The target is a bacterial protein annotated as part of a plasmid stabilization system, and the binder is an antibody Fv.

Target sequence: MQYRLIIQPKAKKTIKELERTNPKKLKRVNKTLGQMEAGLEAPGLNPHPYKGWKTDDGYQVFEVYVENKTPGAYRIFWFYGSGRKEITILEITPHP

Starting design: VH: EVQLQQSGAEVVRSGASVKLSCTASGFSITDYFIHWVKQRPEKGLEWIGWIAVGAPTKYVPKFQGKATMTADTSSNTAYLQLSSLTSEDTAVYYCNARVDSDDGLEDYWGQGTLVTVSA VL: DIVMTQSQKFMSTSVGDRVSITCKASQNVDSKLAWYQQKPGQSPKLMIYSASTRYTGVPDRFTGSGSGTDFTLTISNMQSEDLADYFCQQYYIYPLTFGAGTKLELK

Here is the predicted structure of the unmutated complex.
């Protein structure tokens, strides 16, 4: 199944920052986004529901790492919209 | 104590349908992907797919149309329905929840449900 | 689909032996490989994940190694309770796929 990615402003800002500051990390982010778009979520990067986070409209938020889990590893947060072929990317943030 | 408790063994006729259940205790099914796995002695373990509340269900193509996964959050139960049963559907079916969290990996399996399809 | 091949269906061993079980992936799976133990009438039990990380409660005589396509589960000082089927499983891409298993038996 293929998904249309809708990238929210906060995630777009992080992508632009990585393009300038850490293009190797951006490559990993883009690989994971491409896998999500193709409907081949990356099971080895531990996609899962993020406990306790639902959007204001009640959608369950999900989390995946773009690399093996370590301090500073980037995560992608998303939800599946009411449309069955869309994924909305909320945030792309480093793990503290 | 964390458990995945599956429904009891089923003997069903060819062509019928069966619905298997997997009830979680000690955690909420909304916090995990619930996987379903088929096991036959000569064919080994086959992944059917997963279900998560709030996500589209994912199936292996060969199980598309054969299997239907659903969940009921009020009973904390995941379901696997198998339709148009044939002898190839005779197997043990497991539910599984695995999450690699900040606190480490959690990997839980139900005890399995034997489905026997009679001619 | 990624095919996981365990070339040895059966292995004869004795208590105290060092046993090595191999698993080959048909394409690169990085280190996204798990080893499961299964005894008759029981569900699979996770032993090793990420190719080499022991799951909680797994004795240190179980060691996983390898990356990419070639993986090994090693049991040092084999014990009678270690007699079981052992399956590798890749979780690099969907669908998740399993090896056919290697059964350890007493000589």

Residues are numbered sequentially along each chain, without an antibody numbering scheme. Every structure and outcome here is a model's prediction, and none is a measurement.

The starting design sits across the target loop from G39 to P49. Light-chain K32, Y91, Y94 and L96 surround the target's E41, P43 and G44, while heavy-chain K58 forms a salt bridge with target E41. Heavy-chain F33 lies against target P47, H48, P49 and F62, and heavy-chain A55 and P56 rest on the strand surface around target Y80. The third heavy-chain loop reaches target N46 and K69.

## Variant 1: heavy-chain 50, 53 and 55

The heavy-chain substitutions are W to N at position 50, V to W at 53 and A to V at 55. W50 grazes target E41, V53 grazes Q60 and F62, and A55 nestles against F62 and Y80. The predicted effect is strongly negative, and no reliable pose emerges. Larger side chains may crowd the target's strands, but the three changes cannot be separated.

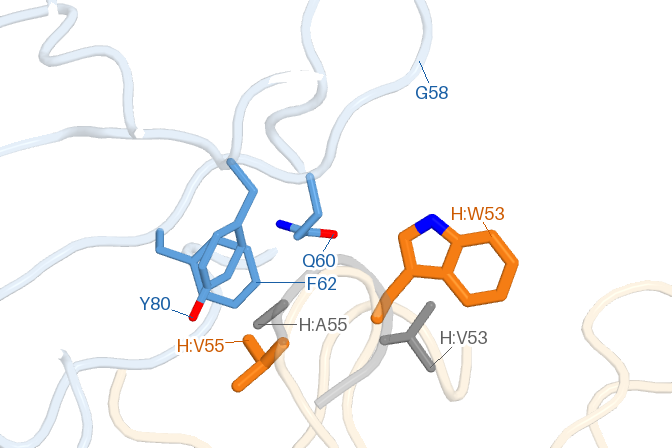
Heavy-chain A55V and V53W beside target Q60, F62 and Y80, with old side chains gray, new ones orange and target residues blue. Dashes in these pictures mark polar contacts in a single prediction; the discussion ignores those that don't recur across predictions.

## Variant 2: light-chain 91

Light-chain Y to T at position 91 replaces a residue that lies against target G44 and shares a backbone hydrogen bond with it. This is predicted to be harmful, and the binder's placement becomes uncertain. Threonine could make the same backbone bond, so the ring probably matters, perhaps as a flat cover for the glycine.

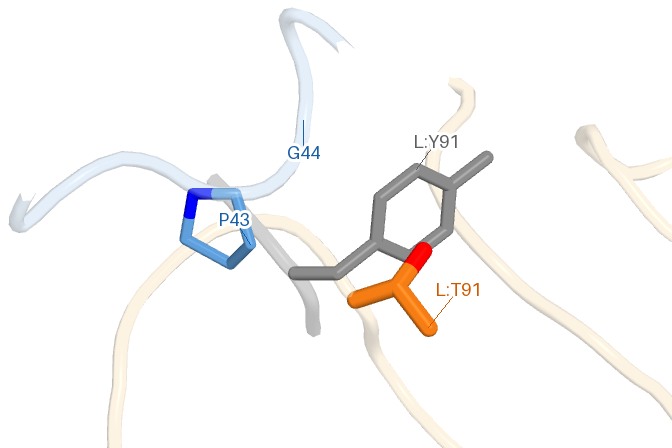
Light-chain Y91T with target P43 and G44.

## Variant 3: heavy-chain 50

This variant changes heavy-chain W to Y at position 50, where the tryptophan only brushes target E41. The modelled interaction gets stronger, making this the running best. Y50 forms a hydrogen bond to E41, and in these surroundings its hydroxyl seems better placed to meet the glutamate.

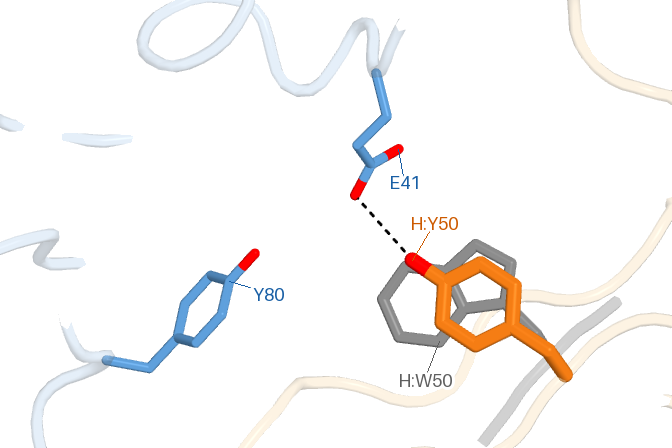
Heavy-chain W50Y with target E41 and Y80.

## Variant 4: heavy-chain 52, light-chain 32 and 94

Heavy-chain A to F at position 52 comes with light-chain K to R at 32 and Y to D at 94. A52 skims target F62, K32 hydrogen-bonds to the target's N68 and G44 backbone, and Y94 leans on E41 and P43. Together they are expected to hurt badly, and the model finds no dependable arrangement. An aspartate near target E41 could be repelled, though either larger residue might also fit poorly.

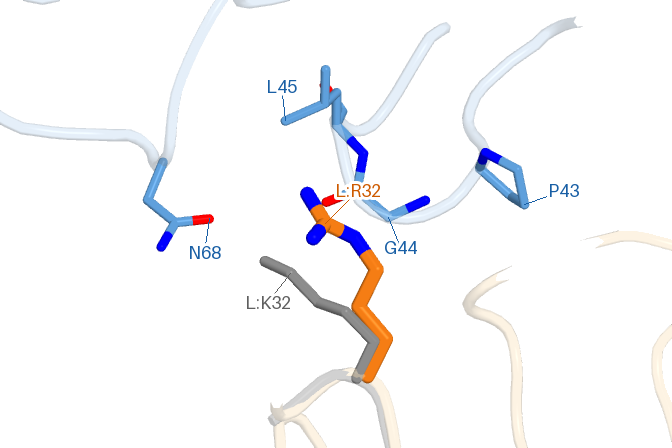
Light-chain K32R, overlaid on the earlier design's pose, with target P43, G44 and N68.

## Variant 5: light-chain 94

Light-chain Y to T at position 94 removes the ring resting on target E41 and P43. The predicted effect is negative. T94 keeps contact with P43 and hydrogen-bonds to E41, including a bond between the backbones. In this design, those bonds apparently do not make up for the lost ring.

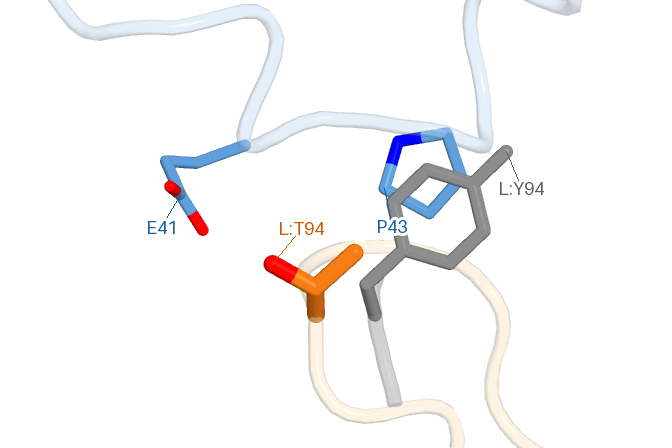
Light-chain Y94T with target E41 and P43.

## Variant 6: light-chain 92

The substitution is light-chain Y to V at position 92, which has only glancing contact with target A42, P43 and G44. It is predicted to be harmless, with no clear gain, so the running best stands. Valine grazes the same residues, suggesting that this side chain contributes little in the present pose.

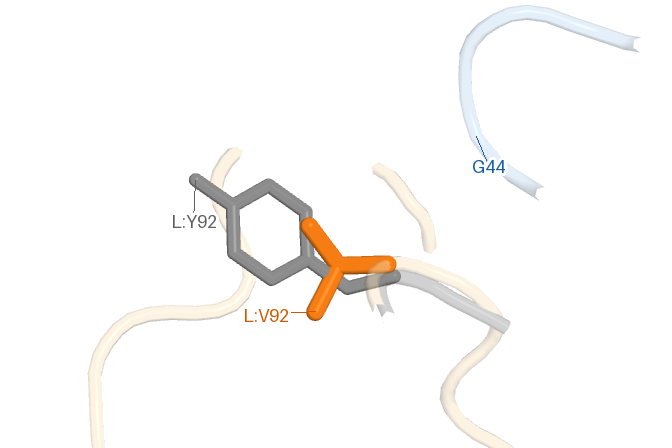
Light-chain Y92V with target G44.

## Variant 7: heavy-chain 33, 58 and 99

The heavy chain takes F to Y at position 33, K to R at 58 and V to T at 99. F33 covers target P47 to P49 and F62, K58 pairs with E41, and V99 contacts H48. The modelled interaction stays about the same, and nothing is carried forward.

Y33 keeps the same partners, R58 bonds to the target's G39 backbone in place of the salt bridge, and T99 loosens from H48. Heavy-chain P56 and D102 also lose contacts with target Y3 and K69, respectively. These conservative changes may be individually mild or may offset one another.

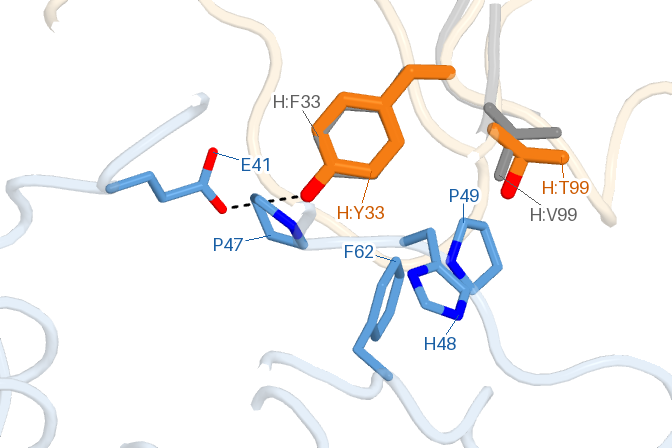
Heavy-chain F33Y and V99T with target E41, P47, H48, P49 and F62.

## Variant 8: heavy-chain 54, light-chain 93 and 94

Heavy-chain G to L at position 54 joins light-chain I to L at 93 and Y to W at 94. G54 lightly meets target F62 and Y80, I93 brushes P43, and Y94 sits on E41 and P43. The combination is predicted to be very harmful, leaving no trustworthy pose. Leucine may lack room where glycine faces the strands, although the light-chain changes could also be responsible.

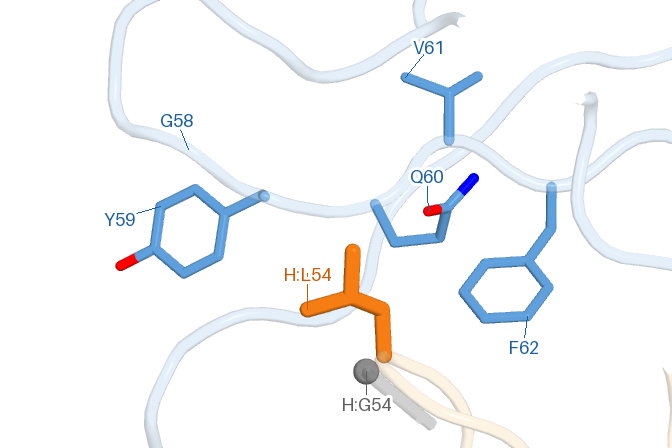
Heavy-chain G54L, overlaid on the earlier design's pose, with target G58 to F62.

## Variant 9: light-chain 96

Light-chain L to F at position 96 alters a side chain in direct contact with target P43. The modelled interaction gets much weaker, and the pose is no longer well defined. Aromatic rings often suit proline, but this space probably fits leucine too closely to admit one.

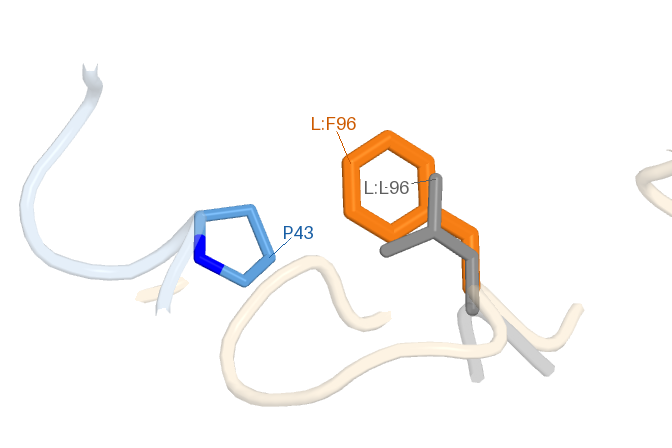
Light-chain L96F with target P43.

## Variant 10: heavy-chain 32, 54 and 100

The heavy-chain substitutions are Y to M at position 32, G to K at 54 and D to Y at 100. Y32 skims target P49, G54 skims F62 and Y80, and the D100 backbone hydrogen-bonds to N46. The predicted effect is strongly negative, with no credible placement. Both variants that enlarge G54 lose the pose, which hints at crowding, though neither tests it alone.

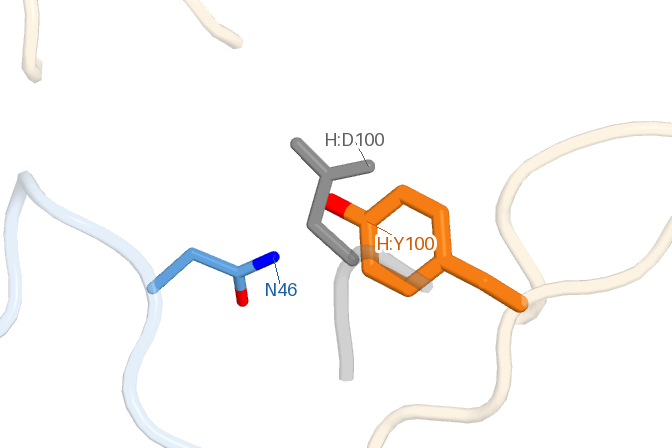
Heavy-chain D100Y, overlaid on the earlier design's pose, with target N46.

## Variant 11: heavy-chain 32, 33 and 100

Here the heavy chain takes Y to D at position 32, F to Y at 33 and D to W at 100. Y32 brushes target P49, F33 spans P47 to P49 and F62, and D100 bonds to N46 through its backbone. The set is predicted to be helpful and becomes the running best.

W100 now lies against target N46, D32 stays peripheral, and Y33 keeps its partners except H48. Heavy-chain Y50 closes on target E41, light-chain Y92 gains a hydrogen bond to target K31, and light-chain I93 meets target L40. Heavy-chain V99 and S101 lose contacts, while D102 no longer sits near the like-charged target E63. The gain may come from this broader resettling and cannot be assigned to one substitution.

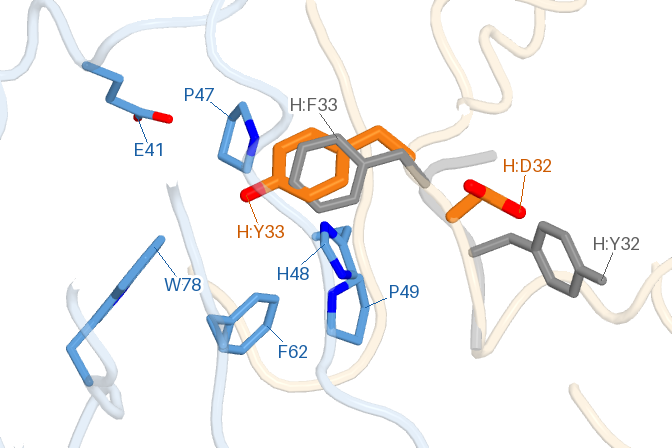
Heavy-chain F33Y and Y32D with target P47, H48, P49, F62 and W78.

## Variant 12: heavy-chain 31 and 58, light-chain 91

Heavy-chain D to G at position 31 and K to F at 58 accompany light-chain Y to L at 91. D31 contacts target K51, K58 binds E41 and the G39 backbone, and Y91 covers G44. This is expected to hurt severely, and the model cannot settle on a pose. Phenylalanine cannot make lysine's polar bonds, and losing the Y91 ring was already unfavorable, so either could contribute.

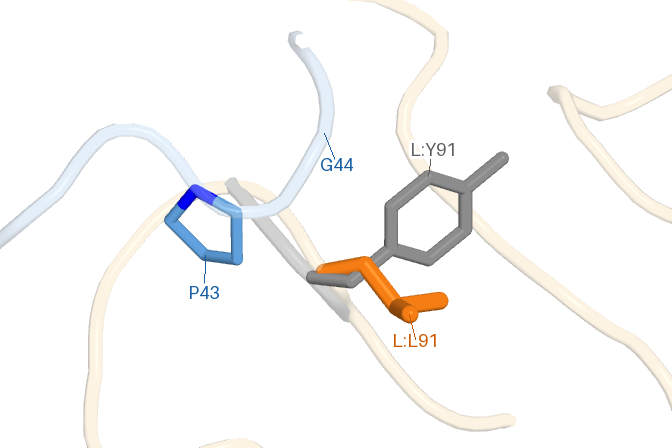
Light-chain Y91L with target P43 and G44.

## Variant 13: heavy-chain 50

Heavy-chain Y to W at position 50 replaces a tyrosine that presses against target E41 and hydrogen-bonds to it. The modelled interaction gets far weaker. W50 only grazes target E41 and Y80, and light-chain Y94 loses a backbone bond it had formed with target L40. Tryptophan may sit awkwardly while that other large ring occupies the same region.

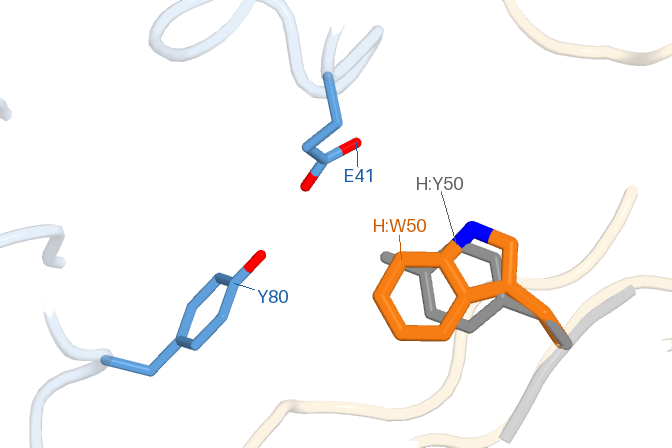
Heavy-chain Y50W with target E41 and Y80.

## Variant 14: heavy-chain 33 and 100, light-chain 32

Heavy-chain Y to F at position 33 and W to D at 100 come with light-chain K to Y at 32. Y33 rests on target P47, P49 and F62, W100 on N46, and K32 bonds to G44 and N68. The predicted effect is negative.

F33 keeps the same contacts, and D100 hydrogen-bonds to target N46. Light-chain Y32 still touches target G44 but makes neither of lysine's bonds, and light-chain I93 leaves target L40. Those lost bonds are a plausible cause, as is removing the tryptophan.

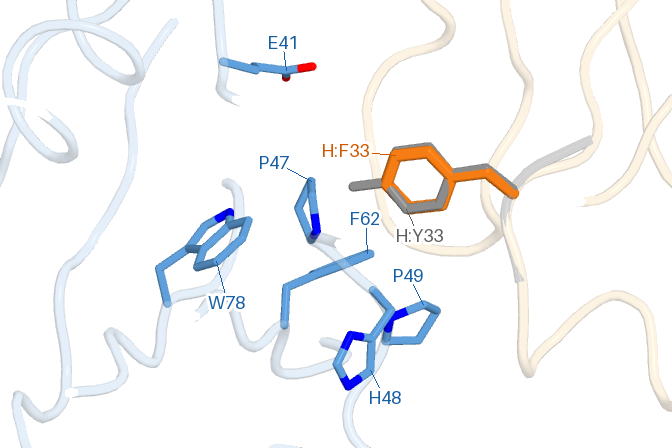
Heavy-chain Y33F with target P47, H48, P49, F62 and W78.

## Variant 15: heavy-chain 31 and 50, light-chain 94

Heavy-chain D to S at position 31 and Y to W at 50 join light-chain Y to T at 94. D31 contacts target K51, Y50 bonds to E41, and Y94 lies along L40, E41 and P43. The predicted effect is positive, and this becomes the running best.

W50 now settles against target E41 and P43, while T94 hydrogen-bonds to both the backbone and side chain of E41. S31 only skims target H48 and P49. Heavy-chain A52 gains contact with target F62 and light-chain Y91 with P43, while heavy-chain Y33 leaves P49 and F62.

The changes at 50 and 94 were each unfavorable alone, so the smaller threonine may make room for tryptophan. A contribution from S31 cannot be excluded.

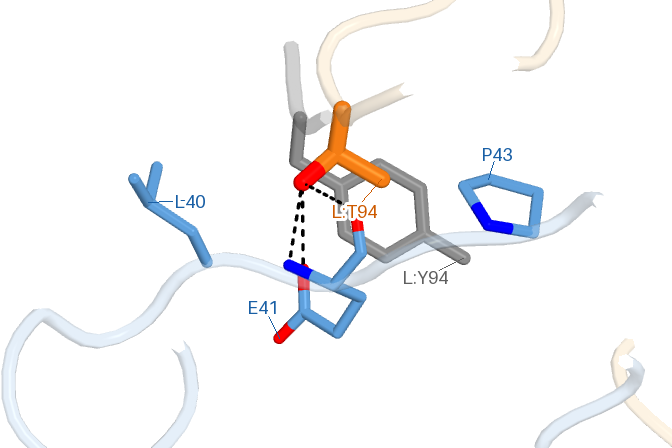
Light-chain Y94T with target L40, E41 and P43.

## Variant 16: light-chain 92

Light-chain Y to V at position 92 is tried again, with the tyrosine now hydrogen-bonded to target K31. It is predicted to be very harmful. V92 merely brushes target E41 to P43, and light-chain Y91 loses its contact with P43. The same substitution was neutral earlier, probably because tyrosine had no bond to K31 to lose.

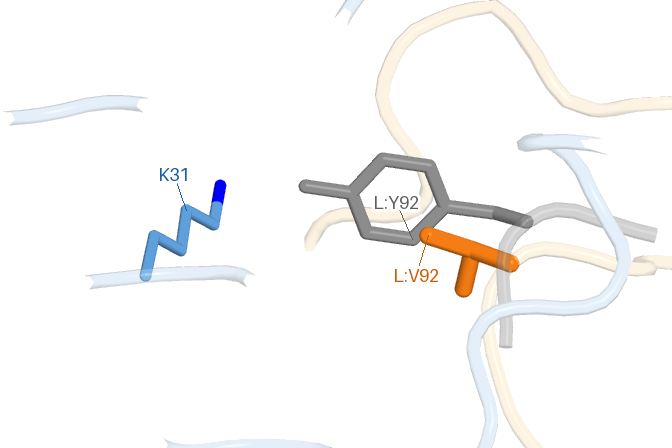
Light-chain Y92V with target K31.

## The best design and what the predictions favor

Variant 15 is the best overall, with a confidently modelled interface and a predicted interaction far stronger than the starting design's. It carries heavy-chain D31S, Y32D, F33Y and D100W, plus light-chain Y94T, with heavy-chain position 50 back at tryptophan.

Final design: VH: EVQLQQSGAEVVRSGASVKLSCTASGFSITSDYIHWVKQRPEKGLEWIGWIAVGAPTKYVPKFQGKATMTADTSSNTAYLQLSSLTSEDTAVYYCNARVWSDDGLEDYWGQGTLVTVSA VL: DIVMTQSQKFMSTSVGDRVSITCKASQNVDSKLAWYQQKPGQSPKLMIYSASTRYTGVPDRFTGSGSGTDFTLTISNMQSEDLADYFCQQYYITPLTFGAGTKLELK

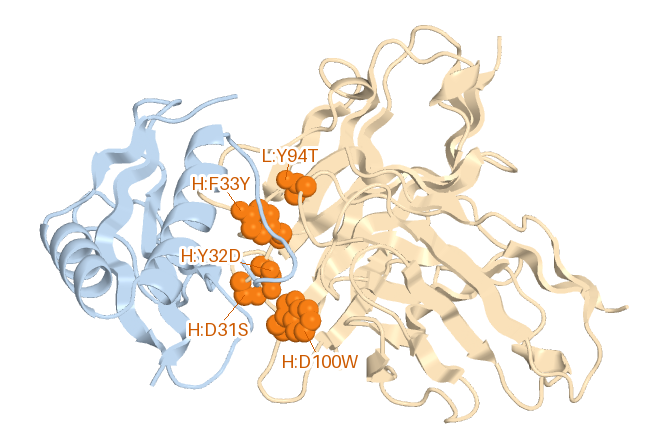
The whole final complex, with the target pale blue, the binder pale orange and side chains that differ from the start as orange spheres.

The predictions favor a close fit around the target's G39 to P47 loop. Target E41 is served by heavy-chain K58 and a matched pair, ideally heavy-chain W50 with the small, polar light-chain T94. Target P43 and G44 suit a ring at light-chain 91, leucine at 96 and the hydrogen-bonding lysine at 32. Light-chain Y92 matters once it reaches target K31. The best design also sets heavy-chain aromatics at 33 and 100 against target P47 and N46, although neither was tested alone.

Near target F62 and Y80, small residues at heavy-chain 52, 54 and 55 look safest, on evidence from combined substitutions only. The predictions argue against phenylalanine at light-chain 96, removing the light-chain 91 ring, and pairing heavy-chain W50 with light-chain Y94.